# Changing a minibinder against phosphoglycolate phosphatase

Our target is phosphoglycolate phosphatase from Caballeronia.

Target sequence: MSRASDVPLIGFDLDGTLITCRAKQLSALREALQVCAVEYDSDDALWQLKRDGATTIDALVATGLDEARARAVSQAWVERVETWPHMQRDELFASVVPLLERLKPKSRMLLLSARREPELFHRQVADLGIARFFDFVEVVKSGKEAAQRKALRLRAHGAMCYVGDTESDMDAAEQAGVPIFVVSTGQRSRSFLERAAARRQAAMPIFEELAGAIHEVEREFLS

Starting binder: MSRREEKLEELREMLEELEKRLEEFEEEADDEDSREFVKFMKAQLEFYKRMFEAIEREDDDKEFELMYESLKYDLEVFASLLKDAEKRR

Backbone model:
């Protein structure tokens, strides 16, 4: 039987699941602060607040900026975070290539991301050297409907499951009617993800590392 | 022609044009990177054709609109990627 006709398809988020984005986000923040002439020295606290669910504005306010300055910095950040100099700082987690190599003979794979700059997304995927693992590499428009757009793609591909790192990924998988495997390596802390799962009345494990999530995918679907 | 029919015709025309452009690019593909790109884009285009067929069958207006906007966005991104590849020649 051919790989394309009978092989299960696994969907993967990119940001926070396969790549760390902390350096990109903080690099863009530094540039935004410079442009706004704002002094700020709470990068670690800001990152942790965002992992716990805060917006960039709320995190900036909570760590010392007045609201007007936080809004200006946040806008400058949004304009810059998806530009090539900052995106180049994203790095694969060390385990990713070996895990994708292991999955390649066992499954088809979809890379599915929500981004503002789709052309730069595709460039980044090529530069990371992981495009060769995926039968499909797709980007949906970011924003409030991103989960809905991701769910459409998971359904249309007949995905067996989804691997992601956020509550938006939980929503996408739920709307698609597929299992999700959630990692806490990215945009959200383990405790935030546990609360997000509880609010959705879903008992699900949160994996500290991608390897653990992939082992469970293999056990449930690829035996 | 209804608004739904106009949207379907728009998508159909985009698909046909992009398939023709990809075939033209393939005829000039003379290195491994270009051939790998073509292979990947053909698989993607075949998936978009299946999405189009699903849109044709969708009876719910709200779902139709979501699917239409999603596929139109996809085809615009596809066109942009193909245009960039064409310029690098």
């Amino acid at each position: 039987m051919s790989r394309a006709s009978d092989v299960p398809l696994i969907g993967f988020d990119l940001d926070g699941t396969l790549i760390t984005c902390r350096a990109k986000q903080l690099s863009a923040l530094r540039e935004a602060l410079q442009v706004c002439a704002v002094e700020y020295d709470s990068d670690d606290a800001l990152w942790q607040l965002k992992r716990d669910g805060a917006t960039t504005i709320d995190a900036l306010v909570a760590t010392g900026l007045d609201e007007a300055r936080a809004r200006a910095v946040s806008q400058a950040w949004v304009e810059r975070v998806e530009t090539w100099p900052h995106m180049q700082r994203d790095e694969l987690f060390a385990s990713v290539v070996p895990l994708l190599e292991r999955l390649k003979p066992k499954s088809r794979m979809l890379l599915l991301s929500a981004r503002r700059e789709p052309e730069l997304f595709h460039r980044q995927v090529a530069d990371l050297g992981i495009a060769r693992f995926f039968d499909f590499v797709e980007v949906v428009k970011s924003g409030k409907e991103a989960a809905q757009r991701k769910a459409l793609r998971l359904r249309a591909h007949g995905a067996m499951c989804y691997v992601g790192d956020t509550e938006s990924d939980m929503d996408a998988a739920e709307q698609a009617g597929v299992p999700i495997f959630v990692v806490s390596t990215g945009q959200r802390s383990r405790s935030f993800l546990e609360r997000a799962a509880a609010r959705r009345q879903a008992a699900m494990p949160i994996f500290e590392e991608l390897a653990g999530a992939i082992h469970e995918v293999e056990r449930e679907f690829l035996s | 022609m209804s608004r739904r029919e106009e949207k379907l015709e728009e998508l159909r025309e985009m698909l046909e044009e992009l398939e023709k452009r990809l075939e033209e690019f393939e005829e000039e593909a003379d290195d491994e990177d270009s051939r790998e790109f073509v292979k990947f884009m053909k698989a993607q285009l075949e998936f978009y054709k299946r999405m189009f067929e699903a849109i044709e069958r969708e009876d719910d207006d709200k779902e139709f609109e979501l699917m239409y906007e999603s596929l139109k966005y996809d085809l615009e991104v596809f066109a942009s990627l193909l245009k960039d590849a064409e310029k690098r020649r």

All structures and outcomes here are computed predictions, and none has been checked by experiment.

## Phenylalanine 47 to methionine, leucine 81 to threonine

Our first candidate changes the binder's phenylalanine 47 to methionine and leucine 81 to threonine. It ranks far lower than the start, which we keep. Originally, Phe47 on the binder's second helix rests against target Phe136, Glu138, Ala156 and His157, while Leu81 on its third helix meets target His122. The candidate cannot be placed reliably, and we cannot separate the two changes' effects.

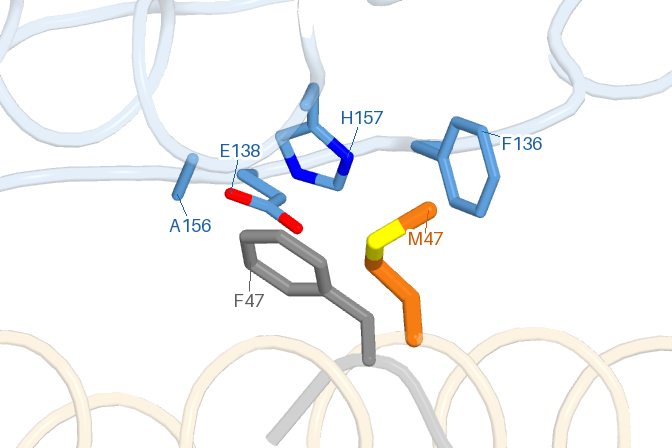
Phenylalanine 47 to methionine, old side chain in gray and new in orange, with target Phe136, Glu138, Ala156 and His157 in blue. These views use one predicted model apiece and draw its polar contacts as dashes; only those that persist from model to model count as bonds in the text.

## Phenylalanine 47 to methionine, tyrosine 73 to glycine

Now we pair phenylalanine 47 to methionine with tyrosine 73 to glycine. The predicted effect is strongly negative, again with no dependable binding arrangement. Glycine removes a ring that lies against target Pro118, Val139, Val140 and Lys141. That could be costly, though the methionine shared by both candidates is also a suspect.

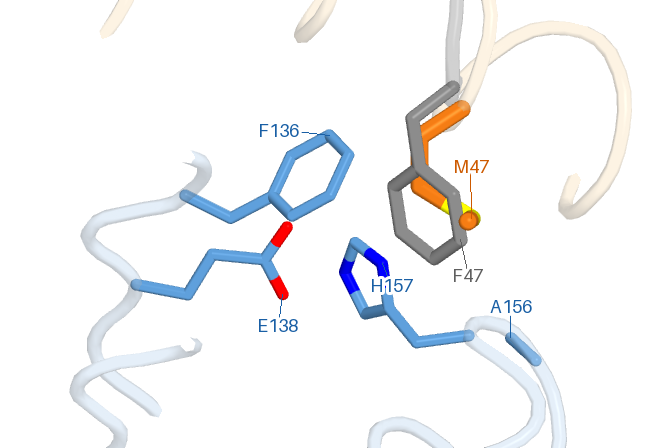
Phenylalanine 47 to methionine, beside target Phe136, Glu138, Ala156 and His157.

## Serine 70 to aspartate

When we change serine 70 to aspartate, the modelled interaction gets weaker. Serine only brushes target Leu152 and Arg153. Aspartate forms a salt bridge with target Arg149, which also gains contacts with binder Leu66 and Glu69. These attractive-looking additions don't explain the decline, and we stay with the start.

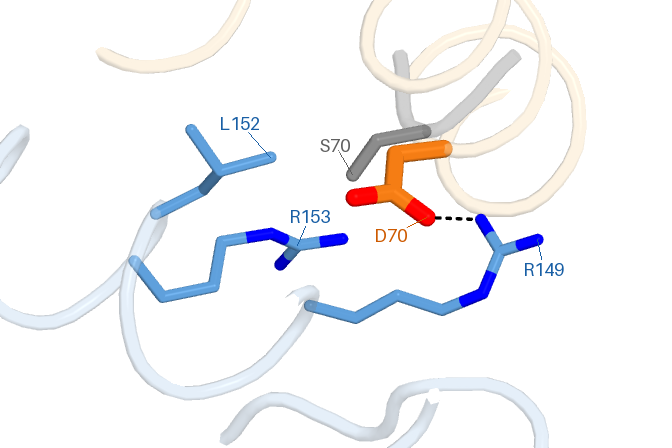
Serine 70 to aspartate, with target Arg149, Leu152 and Arg153.

## Phenylalanine 40 to histidine, aspartate 84 to glutamine

Next come phenylalanine 40 to histidine and aspartate 84 to glutamine. This candidate ranks higher and becomes the best design so far. Position 40 trades packing against target Phe136 and Val137 for a light touch on Phe134. Position 84, previously without a lasting contact, grazes target Glu119, and binder Phe47 loses contact with target Glu138. Removing a negative charge near Glu119 may help, but neither change is isolated.

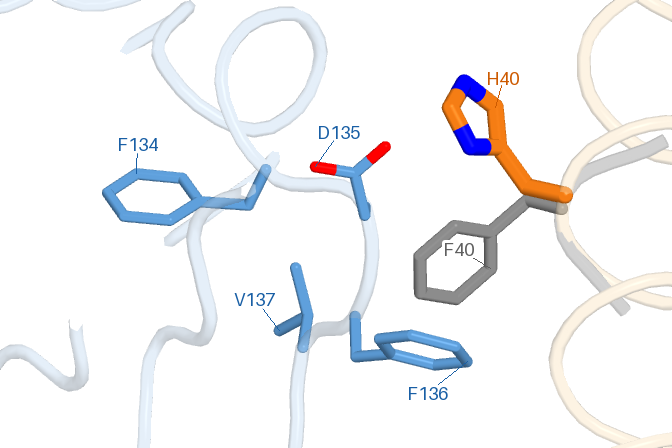
Phenylalanine 40 to histidine, near target Phe134, Asp135, Phe136 and Val137.

## Glutamine 44 to tyrosine, aspartate 74 to leucine

From there, we change glutamine 44 to tyrosine and aspartate 74 to leucine. The modelled interaction gets much weaker. Position 44 swaps its hydrogen bond to target Glu138 for one to the Val137 backbone, plus packing against Phe136. Leucine lies against target Glu138 and Arg153, where aspartate made a salt bridge with Arg153. Binder Ser70 also loses a hydrogen bond to that arginine. Plausibly, we are covering charges while removing their polar partners.

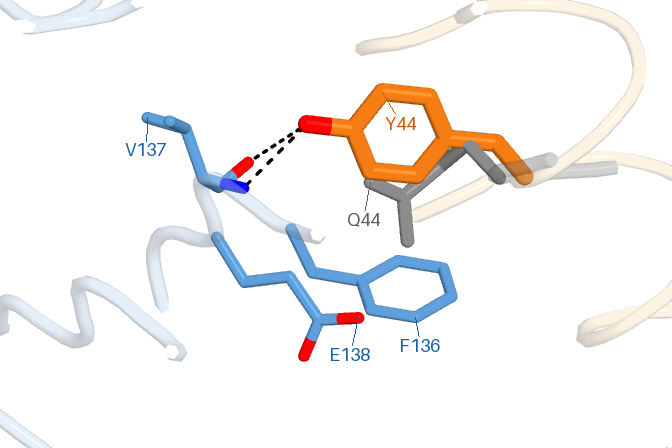
Glutamine 44 to tyrosine, alongside target Phe136, Val137 and Glu138.

## Leucine 66 to phenylalanine

Take a single change, leucine 66 to phenylalanine. The predicted effect is positive, and we carry it forward. Leucine reaches target Gln148, whereas the ring spans Gln148, Arg149 and Leu152. Long polar side chains offer carbon surfaces too, and broader coverage of this target helix seems to outweigh losing binder Ser70's hydrogen bond to target Arg153.

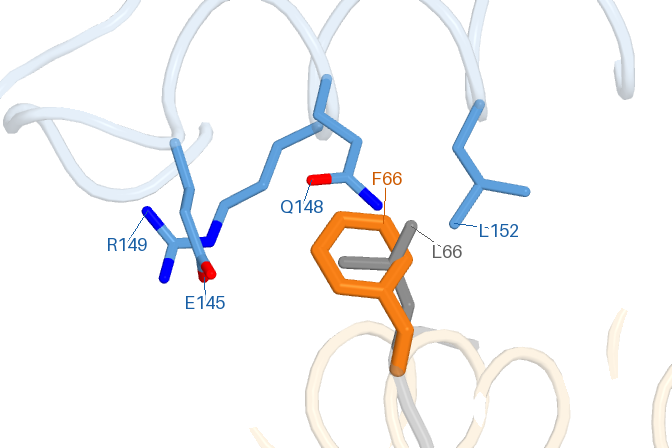
Leucine 66 to phenylalanine, with target Glu145, Gln148, Arg149 and Leu152.

## Alanine 43 to proline, aspartate 74 to serine

This candidate combines alanine 43 to proline with aspartate 74 to serine. It ranks higher, so both join the best design so far. Proline, like alanine, only skims target Phe136. Serine replaces the salt bridge to target Arg153 with a hydrogen bond, and binder Ser70 now bonds to that arginine through both backbone and side chain. Meanwhile, binder Tyr48 takes over from Gln44 in hydrogen bonding to target Glu138. This rearranged network may explain the gain, though we cannot credit either change alone.

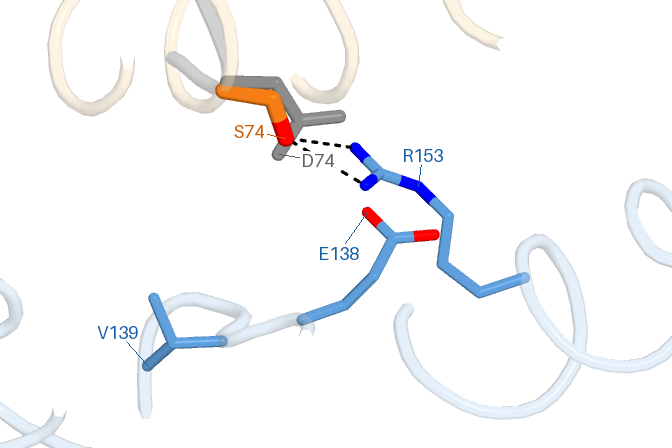
Aspartate 74 to serine, near target Glu138, Val139 and Arg153.

## Histidine 40 to glutamine

Changing histidine 40 to glutamine leaves the ranking about the same, so histidine stays. It lightly touches target Ala131, Arg132 and Phe134, while glutamine grazes only Ala131. Those peripheral contacts appear to contribute little.

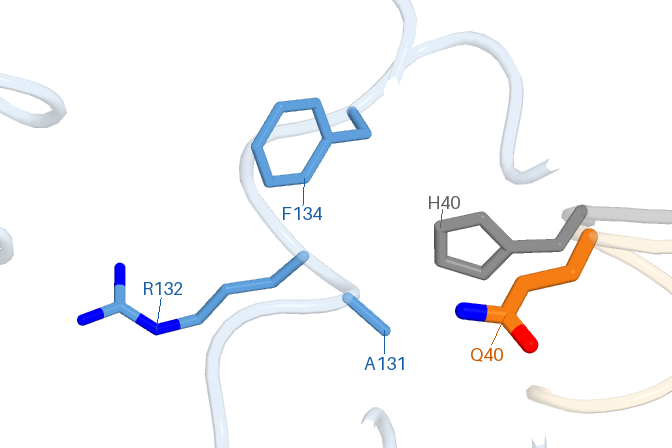
Histidine 40 to glutamine, beside target Ala131, Arg132 and Phe134.

## Glutamine 84 to asparagine

What about glutamine 84 to asparagine? The predicted effect is neutral, and we keep glutamine. Both uncharged amides make only glancing contact with target Glu119, so the difference in length seems unimportant.

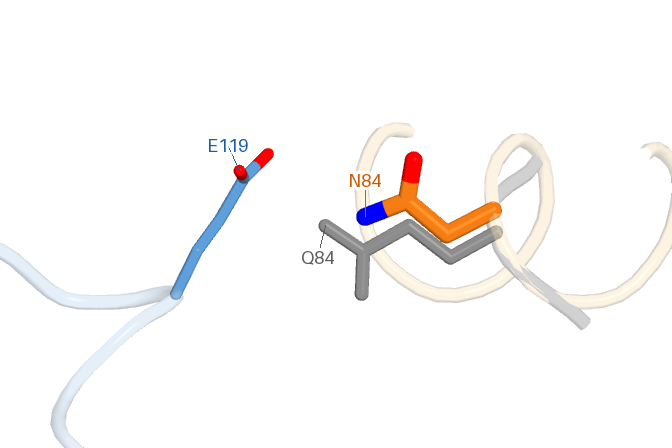
Glutamine 84 to asparagine, with target Glu119.

## Phenylalanine 47 to asparagine, glutamine 84 to asparagine

Now phenylalanine 47 to asparagine accompanies glutamine 84 to asparagine, and the candidate ranks far lower. Position 84 loses its faint contact, but that change was neutral alone, which points to position 47. There, the ring rests on target Ala156 and His157. Asparagine still meets His157 and hydrogen bonds to the Ala156 backbone, apparently a poor substitute for a broad nonpolar surface.

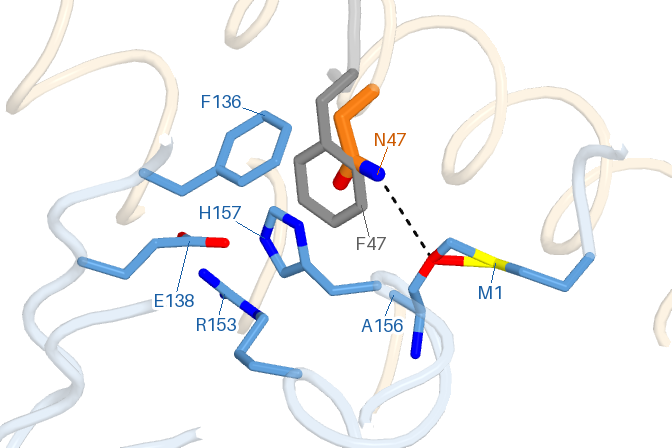
Phenylalanine 47 to asparagine, with target residues including Phe136, Ala156 and His157.

## Leucine 71 to lysine

With leucine 71 to lysine, the modelled interaction gets much weaker. Either side chain hardly reaches target Arg153, so the contacts don't explain this. Lysine might bring an unwelcome positive charge near the arginine, or disturb the binder's own packing.

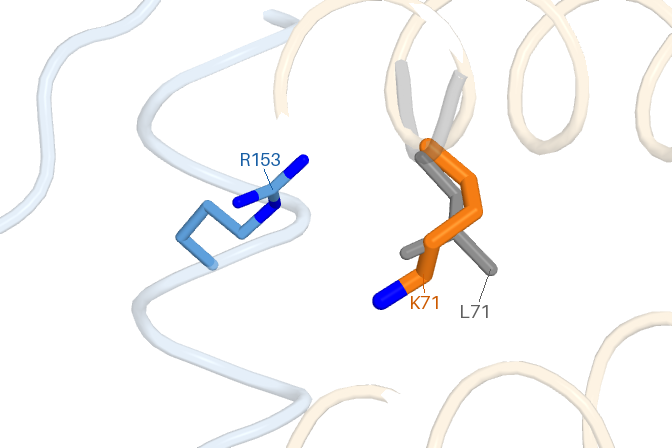
Leucine 71 to lysine, near target Arg153.

## Proline 43 to valine, tyrosine 48 to lysine

Here we change proline 43 to valine and tyrosine 48 to lysine. The predicted effect is strongly negative. Valine sits more fully against target Phe136 than proline does. Lysine, however, gives up tyrosine's hydrogen bond to target Glu138 and puts a positive charge close to target Arg153. The lost bond and repulsion are plausible causes, although valine may contribute.

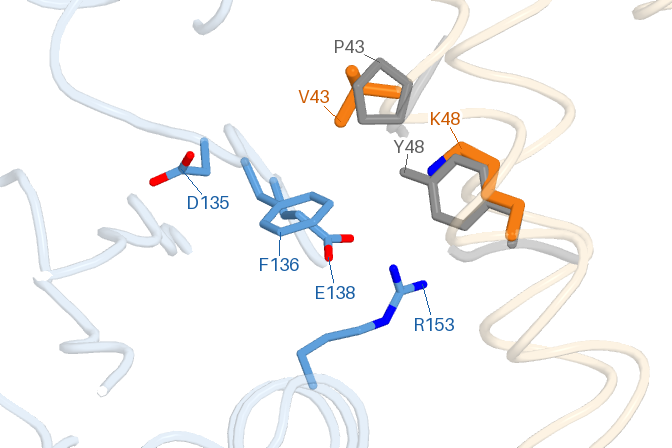
Tyrosine 48 to lysine and proline 43 to valine, with target Asp135, Phe136, Glu138 and Arg153.

## Phenylalanine 47 to tyrosine, tyrosine 48 to methionine

The candidate with phenylalanine 47 to tyrosine and tyrosine 48 to methionine ranks lower. The ring at 47 keeps target Ala156 and His157 and adds Phe136 and Glu138, but methionine finds no stable contact. Losing position 48's hydrogen bond to target Glu138 may outweigh the extra packing, or the new hydroxyl at 47 may itself fit poorly.

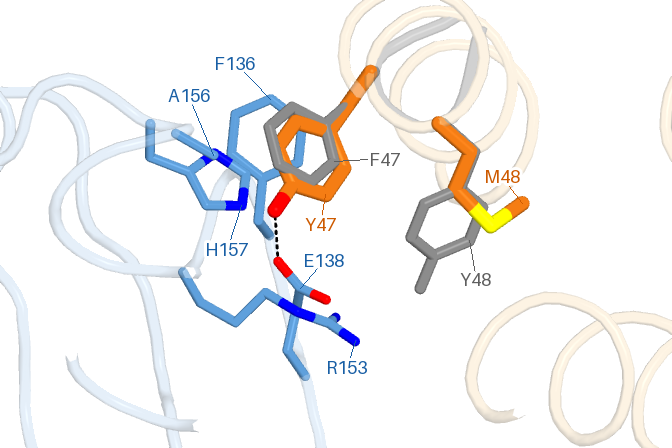
Phenylalanine 47 to tyrosine and tyrosine 48 to methionine, with target Phe136, Glu138, Arg153, Ala156 and His157.

## Leucine 81 to arginine

If we change leucine 81 to arginine, the modelled interaction stays about as strong, and leucine remains. Both lie against target His122, suggesting that arginine's long side chain can supply comparable packing.

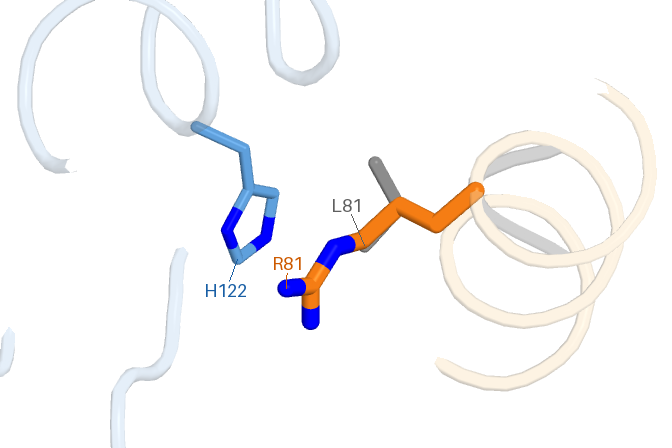
Leucine 81 to arginine, beside target His122.

## Leucine 71 to glutamine, tyrosine 73 to phenylalanine

Consider leucine 71 to glutamine with tyrosine 73 to phenylalanine. This ranks about level with the best design so far, which we retain. Glutamine, like leucine, just grazes target Arg153. Phenylalanine preserves tyrosine's contacts with target Pro118, Val140 and Lys141 and adds Val139. Unless the changes offset each other, the hydroxyl at 73 looks dispensable, and position 71 accepts a neutral polar residue more readily than lysine.

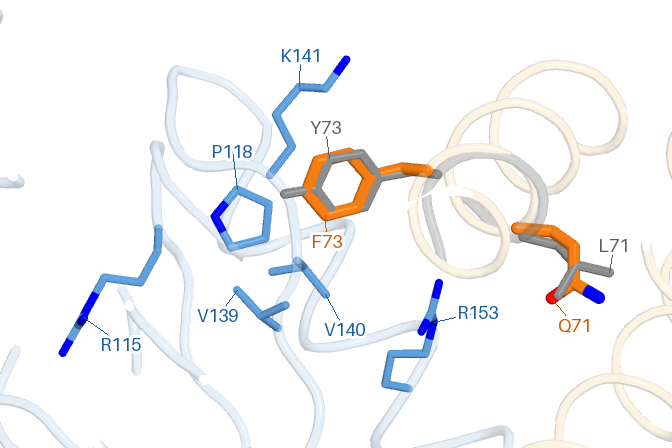
Tyrosine 73 to phenylalanine and leucine 71 to glutamine, with target residues including Pro118, Val139, Val140, Lys141 and Arg153.

## Serine 74 to tyrosine, valine 77 to arginine

For serine 74 to tyrosine together with valine 77 to arginine, the predicted effect is strongly negative. Beforehand, serine hydrogen bonds to target Arg153 and valine rests on target Pro118. Afterwards, we have no trustworthy placement of the binder. These much larger side chains may crowd the interface, but there are no reliable contacts to confirm it.

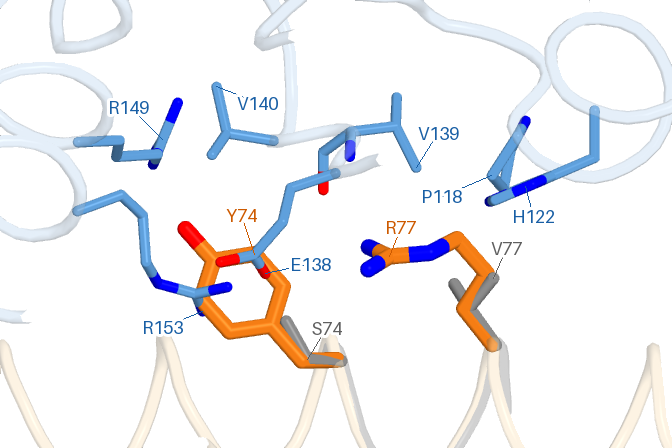
Valine 77 to arginine and serine 74 to tyrosine, overlaid on the earlier design's pose, with target residues including Pro118, His122, Glu138 and Arg153.

## Phenylalanine 47 to asparagine, tyrosine 48 to asparagine

We turn to phenylalanine 47 to asparagine and tyrosine 48 to asparagine. The modelled interaction gets much weaker. Both asparagines hydrogen bond to target Arg153, and Asn47 also bonds to the target's Ala156 backbone while touching His157. Yet the binder loses Tyr48's bond to Glu138, Ser70's bonds to Arg153 and Tyr73's packing against Pro118. The new bonds seem to displace a more favorable arrangement.

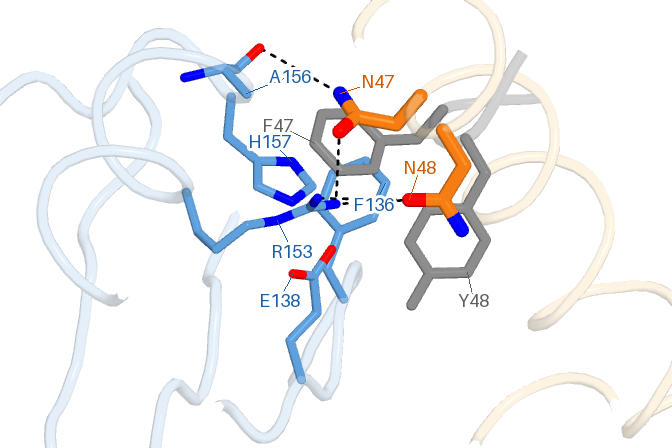
Phenylalanine 47 to asparagine and tyrosine 48 to asparagine, with target Phe136, Glu138, Arg153, Ala156 and His157.

## The changes carried forward

The best design overall ranks far higher than the start. It carries phenylalanine 40 to histidine, alanine 43 to proline, leucine 66 to phenylalanine, aspartate 74 to serine and aspartate 84 to glutamine.

Final binder: MSRREEKLEELREMLEELEKRLEEFEEEADDEDSREFVKHMKPQLEFYKRMFEAIEREDDDKEFEFMYESLKYSLEVFASLLKQAEKRR

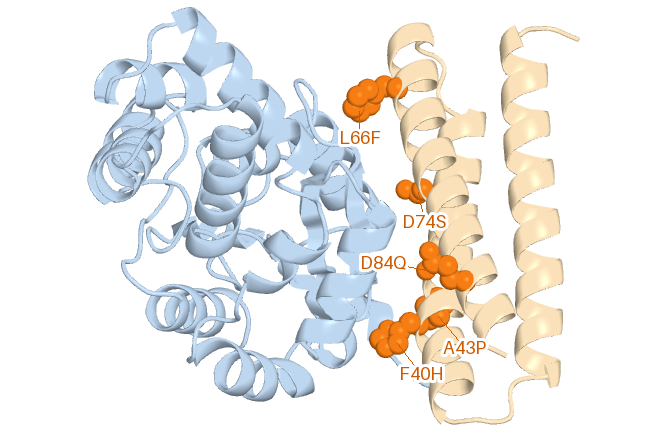
The whole final complex, target in pale blue and binder in pale orange, with side chains that differ from the start as orange spheres.

## What this target wants from a binder

The predictions favor aromatic packing around a polar center. Binder Phe47 covers target Ala156 and His157, and every candidate replacing it ranks lower, though always with a second change present. Binder Phe66 spreads over target Glu145, Gln148, Arg149 and Leu152. At binder position 73, either tyrosine or phenylalanine appears to suit target Pro118, Val140 and Lys141.

At the center, the predictions favor neutral hydrogen-bonding partners: binder Tyr48 for target Glu138, and the small Ser70 and Ser74 for target Arg153. Around them, binder Met51 and Met67 meet target Leu152, binder Glu63 pairs with target Arg155, and binder Ser80 bonds to target Glu119, although none of these supporting positions is varied. Binder Val77 rests on target Pro118. There is some freedom at the binder's edges, with histidine or glutamine at 40, leucine or arginine at 81, and either amide at 84.

The predictions argue against lysine near target Arg153 and, more tentatively because those changes come in pairs, against bulky replacements at binder positions 74 and 77. They also discourage trading the rings at 47 and 48 for small polar groups, even when new hydrogen bonds appear.